The target is dihydroneopterin aldolase from Campylobacterales.

Target sequence: MKISIKKLTFKSIIGILDFEREKKQKVVVDLSFEYDFRNDEFINYAEVSKLIKTTMKNKKYYLLEDAIKDISSLLYEKYSIKNLKLKISKPDILKDCIVSLSL

Starting minibinder sequence: NNMTLEESMEAIEHALDTLDDKKAARYLKEEFGFSDADIDEILRLYNTGKDDEQNAFIKKLLGQ

All structures and changes in binding described here are computed predictions, not measurements.

## Round 1: positions 19, 29, 48 and 54

The binder mutations L19M, K29R, T48E and Q54H together give a predicted gain and become the working design. In the loop after helix 1, Met19 keeps the backbone hydrogen bond that Leu19 made to target Lys11. Glu48, like Thr48, only grazes target Ile13 and Glu22, while Arg29 and His54 make no lasting contact. The contacts do not explain the gain.

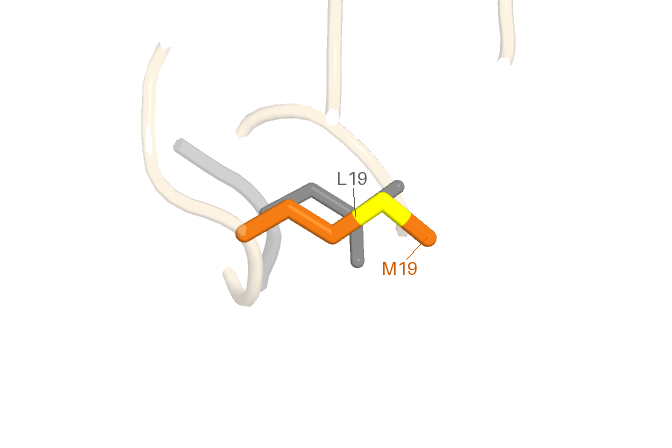
L19M, with the old side chain gray and the new one orange; target residues, blue in these close-ups, are too distant to appear. Throughout, dashed lines are the polar contacts of just the one model drawn; only those that persist from model to model count as bonds in the text.

## Round 2: positions 13, 17, 46 and 48

Combining E13M, D17G, Y46Q and E48K ranks far worse, and the binder cannot be placed reliably. In the working design, Glu13 and Asp17 on helix 1 both form salt bridges with target Lys57, and Tyr46 on helix 3 rests against target Lys11 and Lys24. Removing both acids and the ring probably takes away too much support.

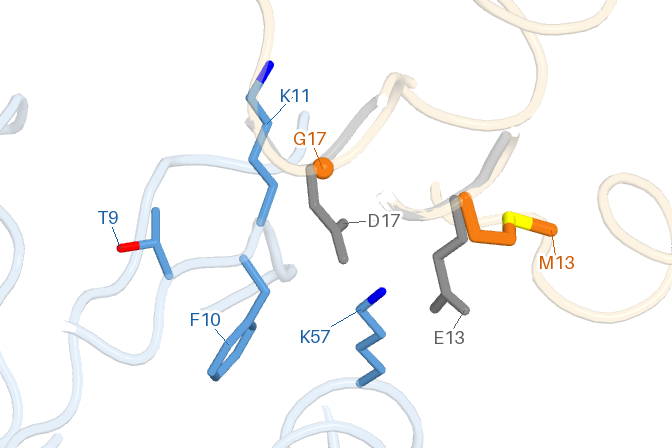
D17G and E13M overlaid on the working design's pose, near target Thr9, Phe10, Lys11 and Lys57.

## Round 3: position 46

Y46F is predicted to strengthen binding and is carried forward. The ring still lies against target Lys11 and Lys24, and binder Asp17 gains a hydrogen bond to the Lys11 backbone. Lysine has a long hydrocarbon stem beneath its charged tip, which may suit a ring with no hydroxyl to accommodate.

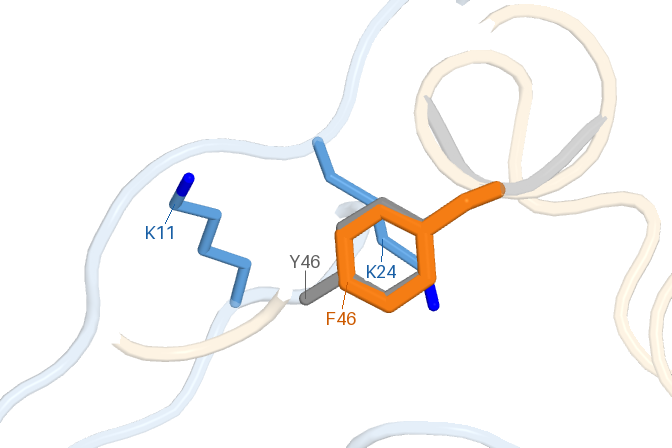
Y46F beside target Lys11 and Lys24.

## Round 4: positions 13, 16, 17 and 46

E13A, L16E, D17E and F46H bring a large predicted loss, with no dependable binding pose. Ala13 cannot form a salt bridge to target Lys57, and His46 is more polar than the ring it replaces. Binder Leu16 and Asp17 both hydrogen-bonded to target Lys11, so any of the four mutations could contribute.

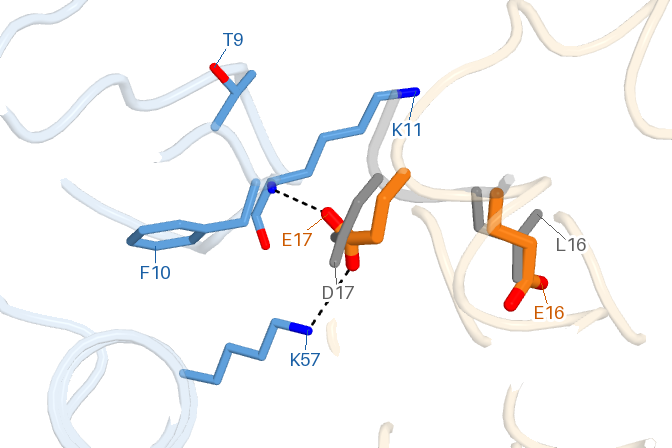
D17E and L16E near target Thr9, Phe10, Lys11 and Lys57.

## Round 5: positions 13, 17, 21 and 48

With E13L, D17E, D21H and E48K, the design ranks far worse and its placement is uncertain. One acid facing target Lys57 is removed and the other lengthened. Binder positions 21 and 48 had little or no contact, but their mutations also make the binder less negative, a plausible drawback against a lysine-rich surface.

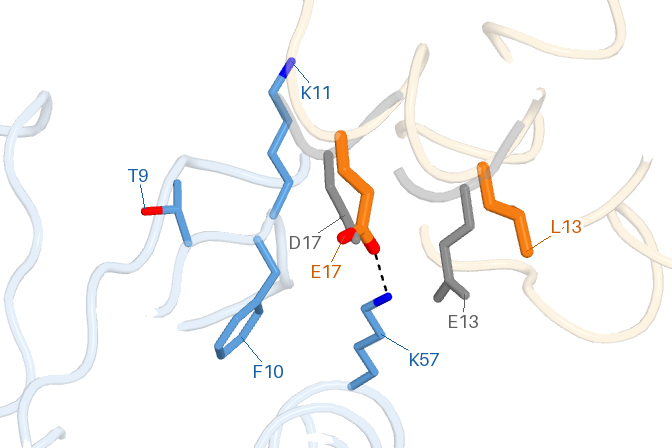
D17E and E13L near target Thr9, Phe10, Lys11 and Lys57.

## Round 6: positions 47 and 58

N47M with I58T yields a predicted gain, and both join the working design. On helix 3, Asn47 touched target Lys23 and shared a backbone-to-backbone hydrogen bond with Lys24. Met47 keeps both and also lies against Lys11 and Lys24, while binder Phe46 gains a backbone hydrogen bond to Lys24. Position 58 has no stable target contact, so methionine's flexible, nonpolar chain is the likelier cause, though it is not tested alone.

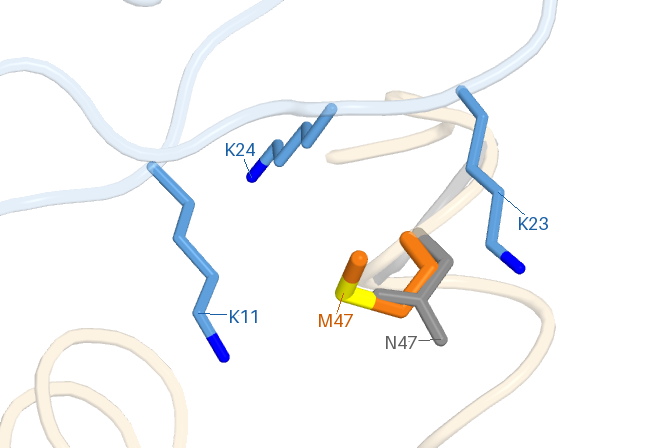
N47M among target Lys11, Lys23 and Lys24.

## Round 7: positions 13, 17, 49 and 51

The set E13L, D17E, G49N and D51E is predicted to weaken binding greatly. Glu17 keeps the contacts of Asp17, but Leu13 and Glu51 lose the salt bridges to target Lys57 and Lys24, respectively. Asn49 trades glycine's backbone hydrogen bond to target Lys60 for contact with Ile13 and Lys24. Binder Phe46 loses its hydrogen bond, and Met47 leaves target Lys23. New salt bridges from binder Asp20 and Asp21 to target Lys26 and Lys11 apparently cannot compensate.

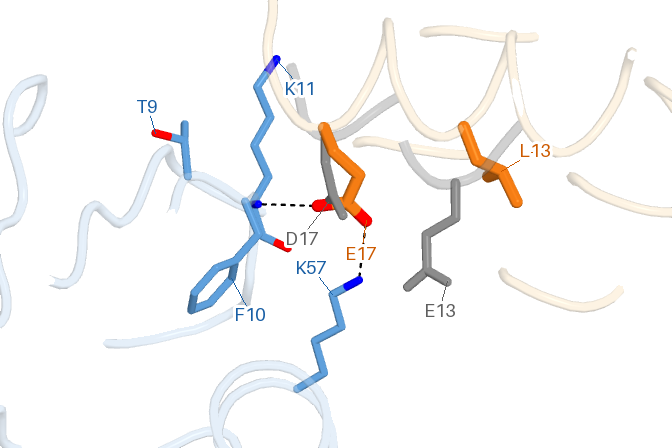
D17E and E13L beside target Thr9, Phe10, Lys11 and Lys57.

## Round 8: positions 17 and 48

Pairing D17Y with E48F ranks far worse, leaving no trustworthy pose. Asp17 fitted against target Phe10 while bonding to the Lys11 backbone and to Lys57. A bulky, uncharged tyrosine is unlikely to do all three, although Phe48 at the interface edge may share the blame.

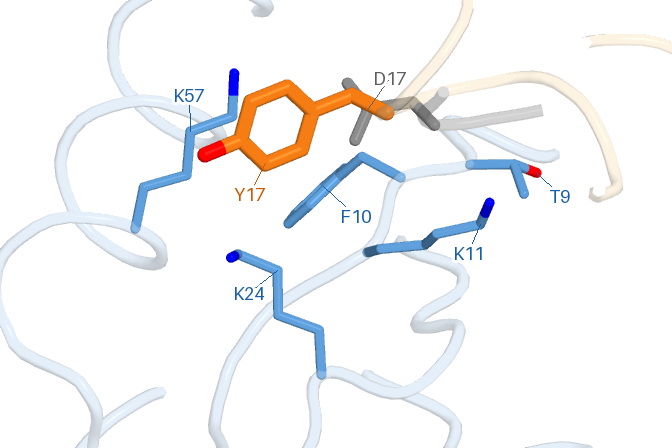
D17Y near target Thr9, Phe10, Lys11, Lys24 and Lys57.

## Round 9: positions 17, 18, 47 and 51

A predicted loss follows D17N, T18I, M47F and D51E. Asn17 keeps aspartate's contacts with target Phe10 and Lys11, but both helix 1 salt bridges to Lys57 disappear. Phe47 retains the backbone bond to target Lys24 but no longer rests against that residue. Ile18 adds contact with target Thr9, and Glu51 keeps its salt bridge while also touching Lys57. The missing charge pairs may outweigh these additions.

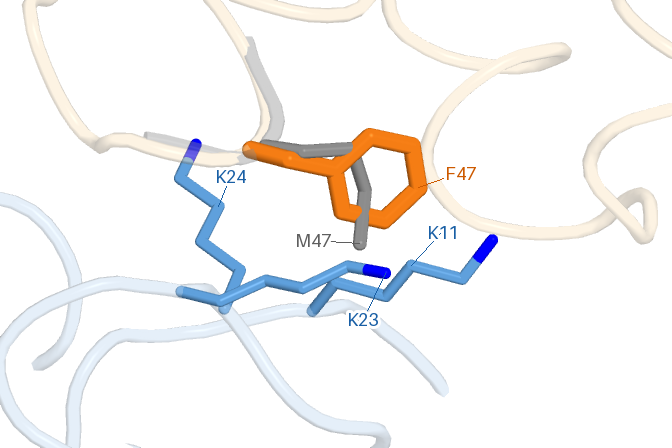
M47F among target Lys11, Lys23 and Lys24.

## Round 10: positions 18 and 46

T18R plus F46M produces a large predicted loss. Arg18 reaches target Thr9 and hydrogen-bonds to the Lys7 backbone. Met46, however, holds only target Lys11, losing both of phenylalanine's interactions with Lys24, and binder Met47 stops resting against its three lysines. This suggests that the rigid ring helps seat its neighbor too.

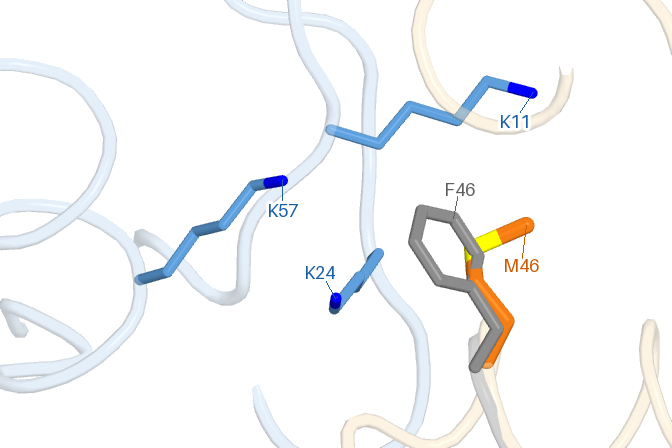
F46M near target Lys11, Lys24 and Lys57.

## Round 11: positions 13, 17, 48 and 49

The variant with E13D, D17T, E48A and G49A ranks far worse and has no reliable placement. Asp13 keeps its charge but has less reach toward target Lys57, and Thr17 has no charge to offer. Ala49 adds a methyl group where the binder's loop bonded to target Lys60. Their separate effects are unknown.

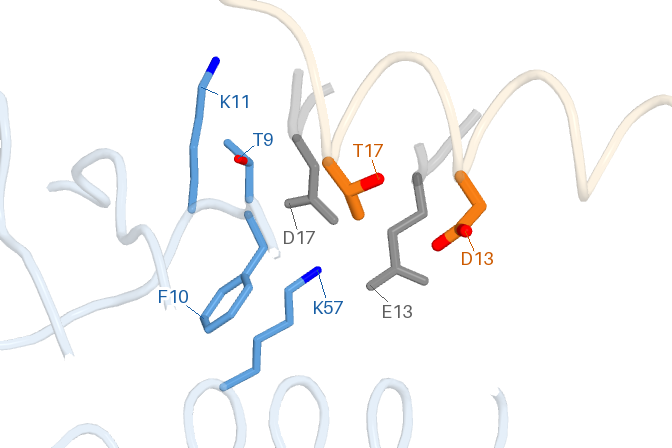
D17T and E13D overlaid on the working design's pose, near target Thr9, Phe10, Lys11 and Lys57.

## Round 12: positions 47 and 49

Together, M47Y and G49Y are predicted to weaken binding sharply, and the pose becomes doubtful. Met47 nestled among three target lysines, with Gly49 bonded to Lys60 nearby. Two large rings may crowd this close approach.

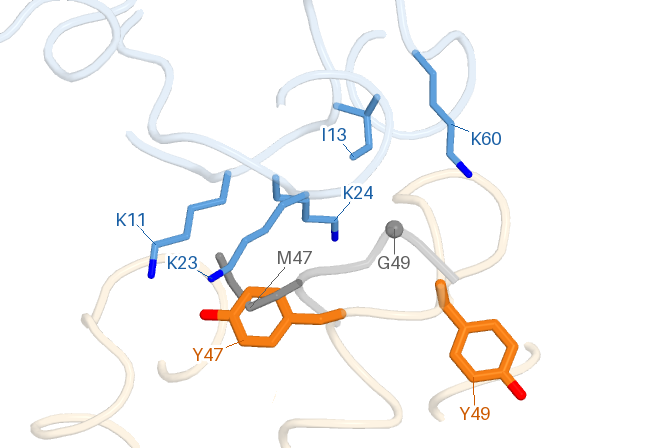
M47Y and G49Y overlaid on the working design's pose, near target Lys11, Ile13, Lys23, Lys24 and Lys60.

## Round 13: positions 19, 46, 49 and 51

M19V, F46Y, G49A and D51L give a large predicted loss, without a credible pose. Tyr46 reverses the gain of round 3, and Leu51 cannot form a salt bridge with target Lys24. Val19 and Ala49 both alter loop residues whose backbones bonded to the target, so several anchors may be disturbed at once.

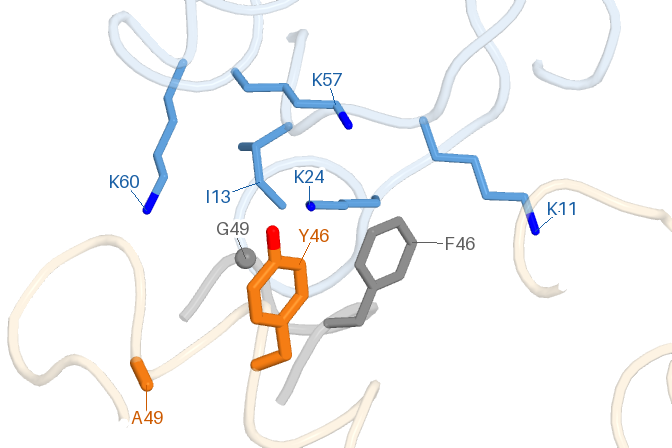
F46Y and G49A overlaid on the working design's pose, near target Lys11, Ile13, Lys24, Lys57 and Lys60.

## Round 14: position 49

On its own, G49W ranks far worse, and the binder's position cannot be settled. Glycine takes up minimal space and allows backbone angles that other residues resist. Either property could enable its bond to target Lys60, which would fit the losses in the variants with Asn, Ala or Tyr here.

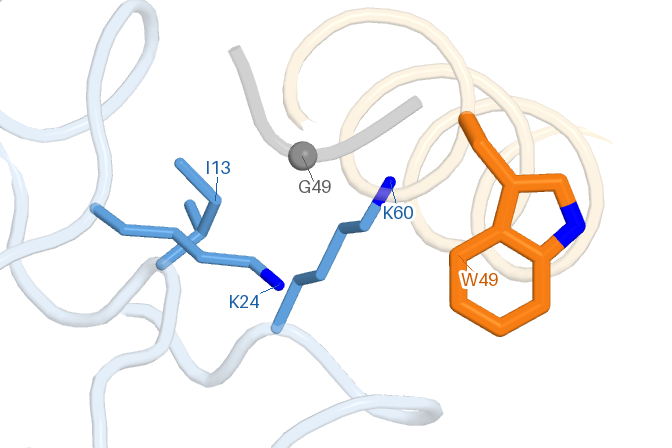
G49W overlaid on the working design's pose, near target Ile13, Lys24 and Lys60.

## Round 15: position 17

D17E alone is predicted to weaken binding considerably. Glu17 still touches target Phe10 and pairs with Lys57, but its hydrogen bond to the Lys11 backbone is gone, as is binder Met47's contact with Lys23. The charge is unchanged, so the extra methylene probably spoils the fit. It may also have hurt in rounds 4, 5 and 7, although the hydrogen bond survived in round 7.

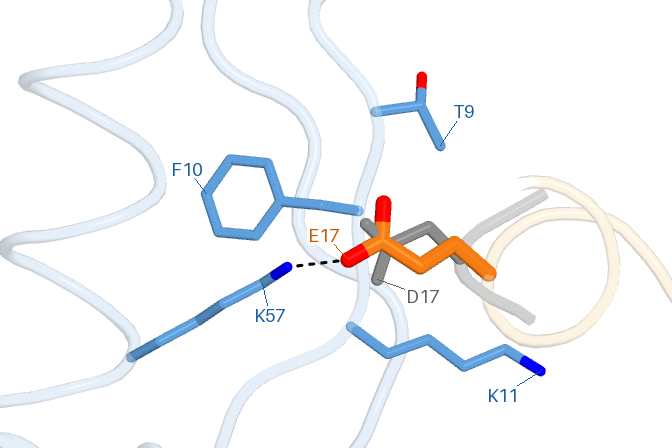
D17E beside target Thr9, Phe10, Lys11 and Lys57.

## Round 16: position 47

The single mutation M47D ranks worse. Asp47 keeps contact with target Lys23 and the backbone bond to Lys24, but no longer lies against Lys11 or Lys24 and forms no salt bridge. Binder Phe46 also loses its hydrogen bond. Despite the surrounding positive charges, this position seems to reward nonpolar reach.

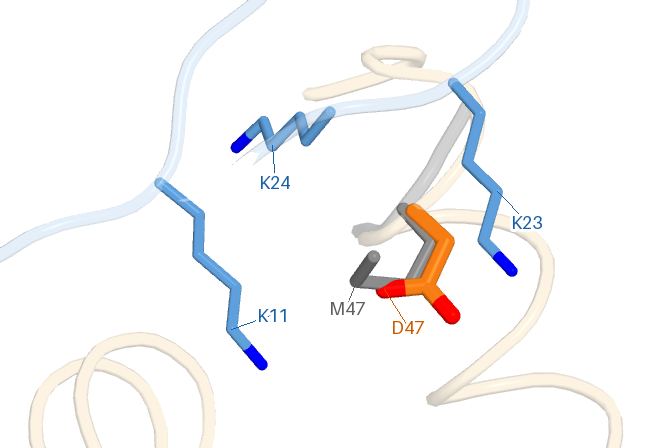
M47D among target Lys11, Lys23 and Lys24.

## What this target wants

The best design is the working design from round 6, carrying L19M, K29R, Y46F, N47M, T48E, Q54H and I58T. It ranks far better than the start, and its interface is predicted with confidence.

Final sequence: NNMTLEESMEAIEHALDTMDDKKAARYLREEFGFSDADIDEILRLFMEGKDDEHNAFTKKLLGQ

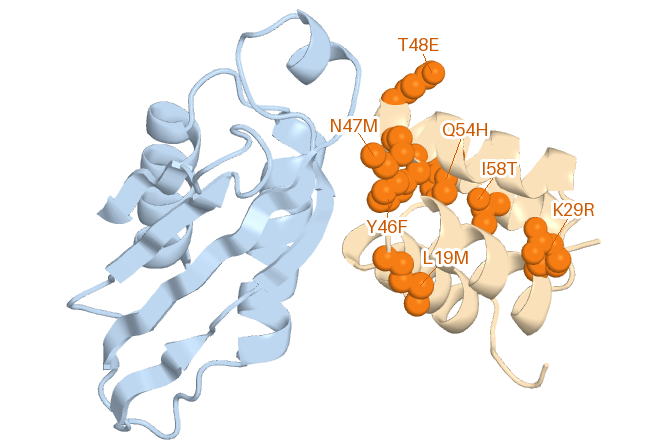
The final complex, with the target pale blue, the binder pale orange and side chains that differ from the start as orange spheres.

The predictions favor a binder that meets the target's lysines in three ways. First, acids pair with their tips: binder Glu13 and Asp17 with Lys57, and Asp51 with Lys24. Position 17 favors aspartate specifically, which also fits against target Phe10 and bonds to the Lys11 backbone. The case for Glu13 and Asp51 is less direct, since neither is mutated alone.

Second, nonpolar side chains lie along the lysines: a phenylalanine ring at binder position 46 against Lys11 and Lys24, and a flexible methionine at 47 against those two and Lys23.

Third, the binder's backbone supplies hydrogen bonds, from Leu16 and Met19 to target Lys11, from Phe46 and Met47 to Lys24, and from Gly49 to Lys60.

The predictions argue against lengthening or neutralizing Asp17, making position 46 or 47 more polar, adding a side chain at 49, and giving up established salt bridges for new contacts at the edge.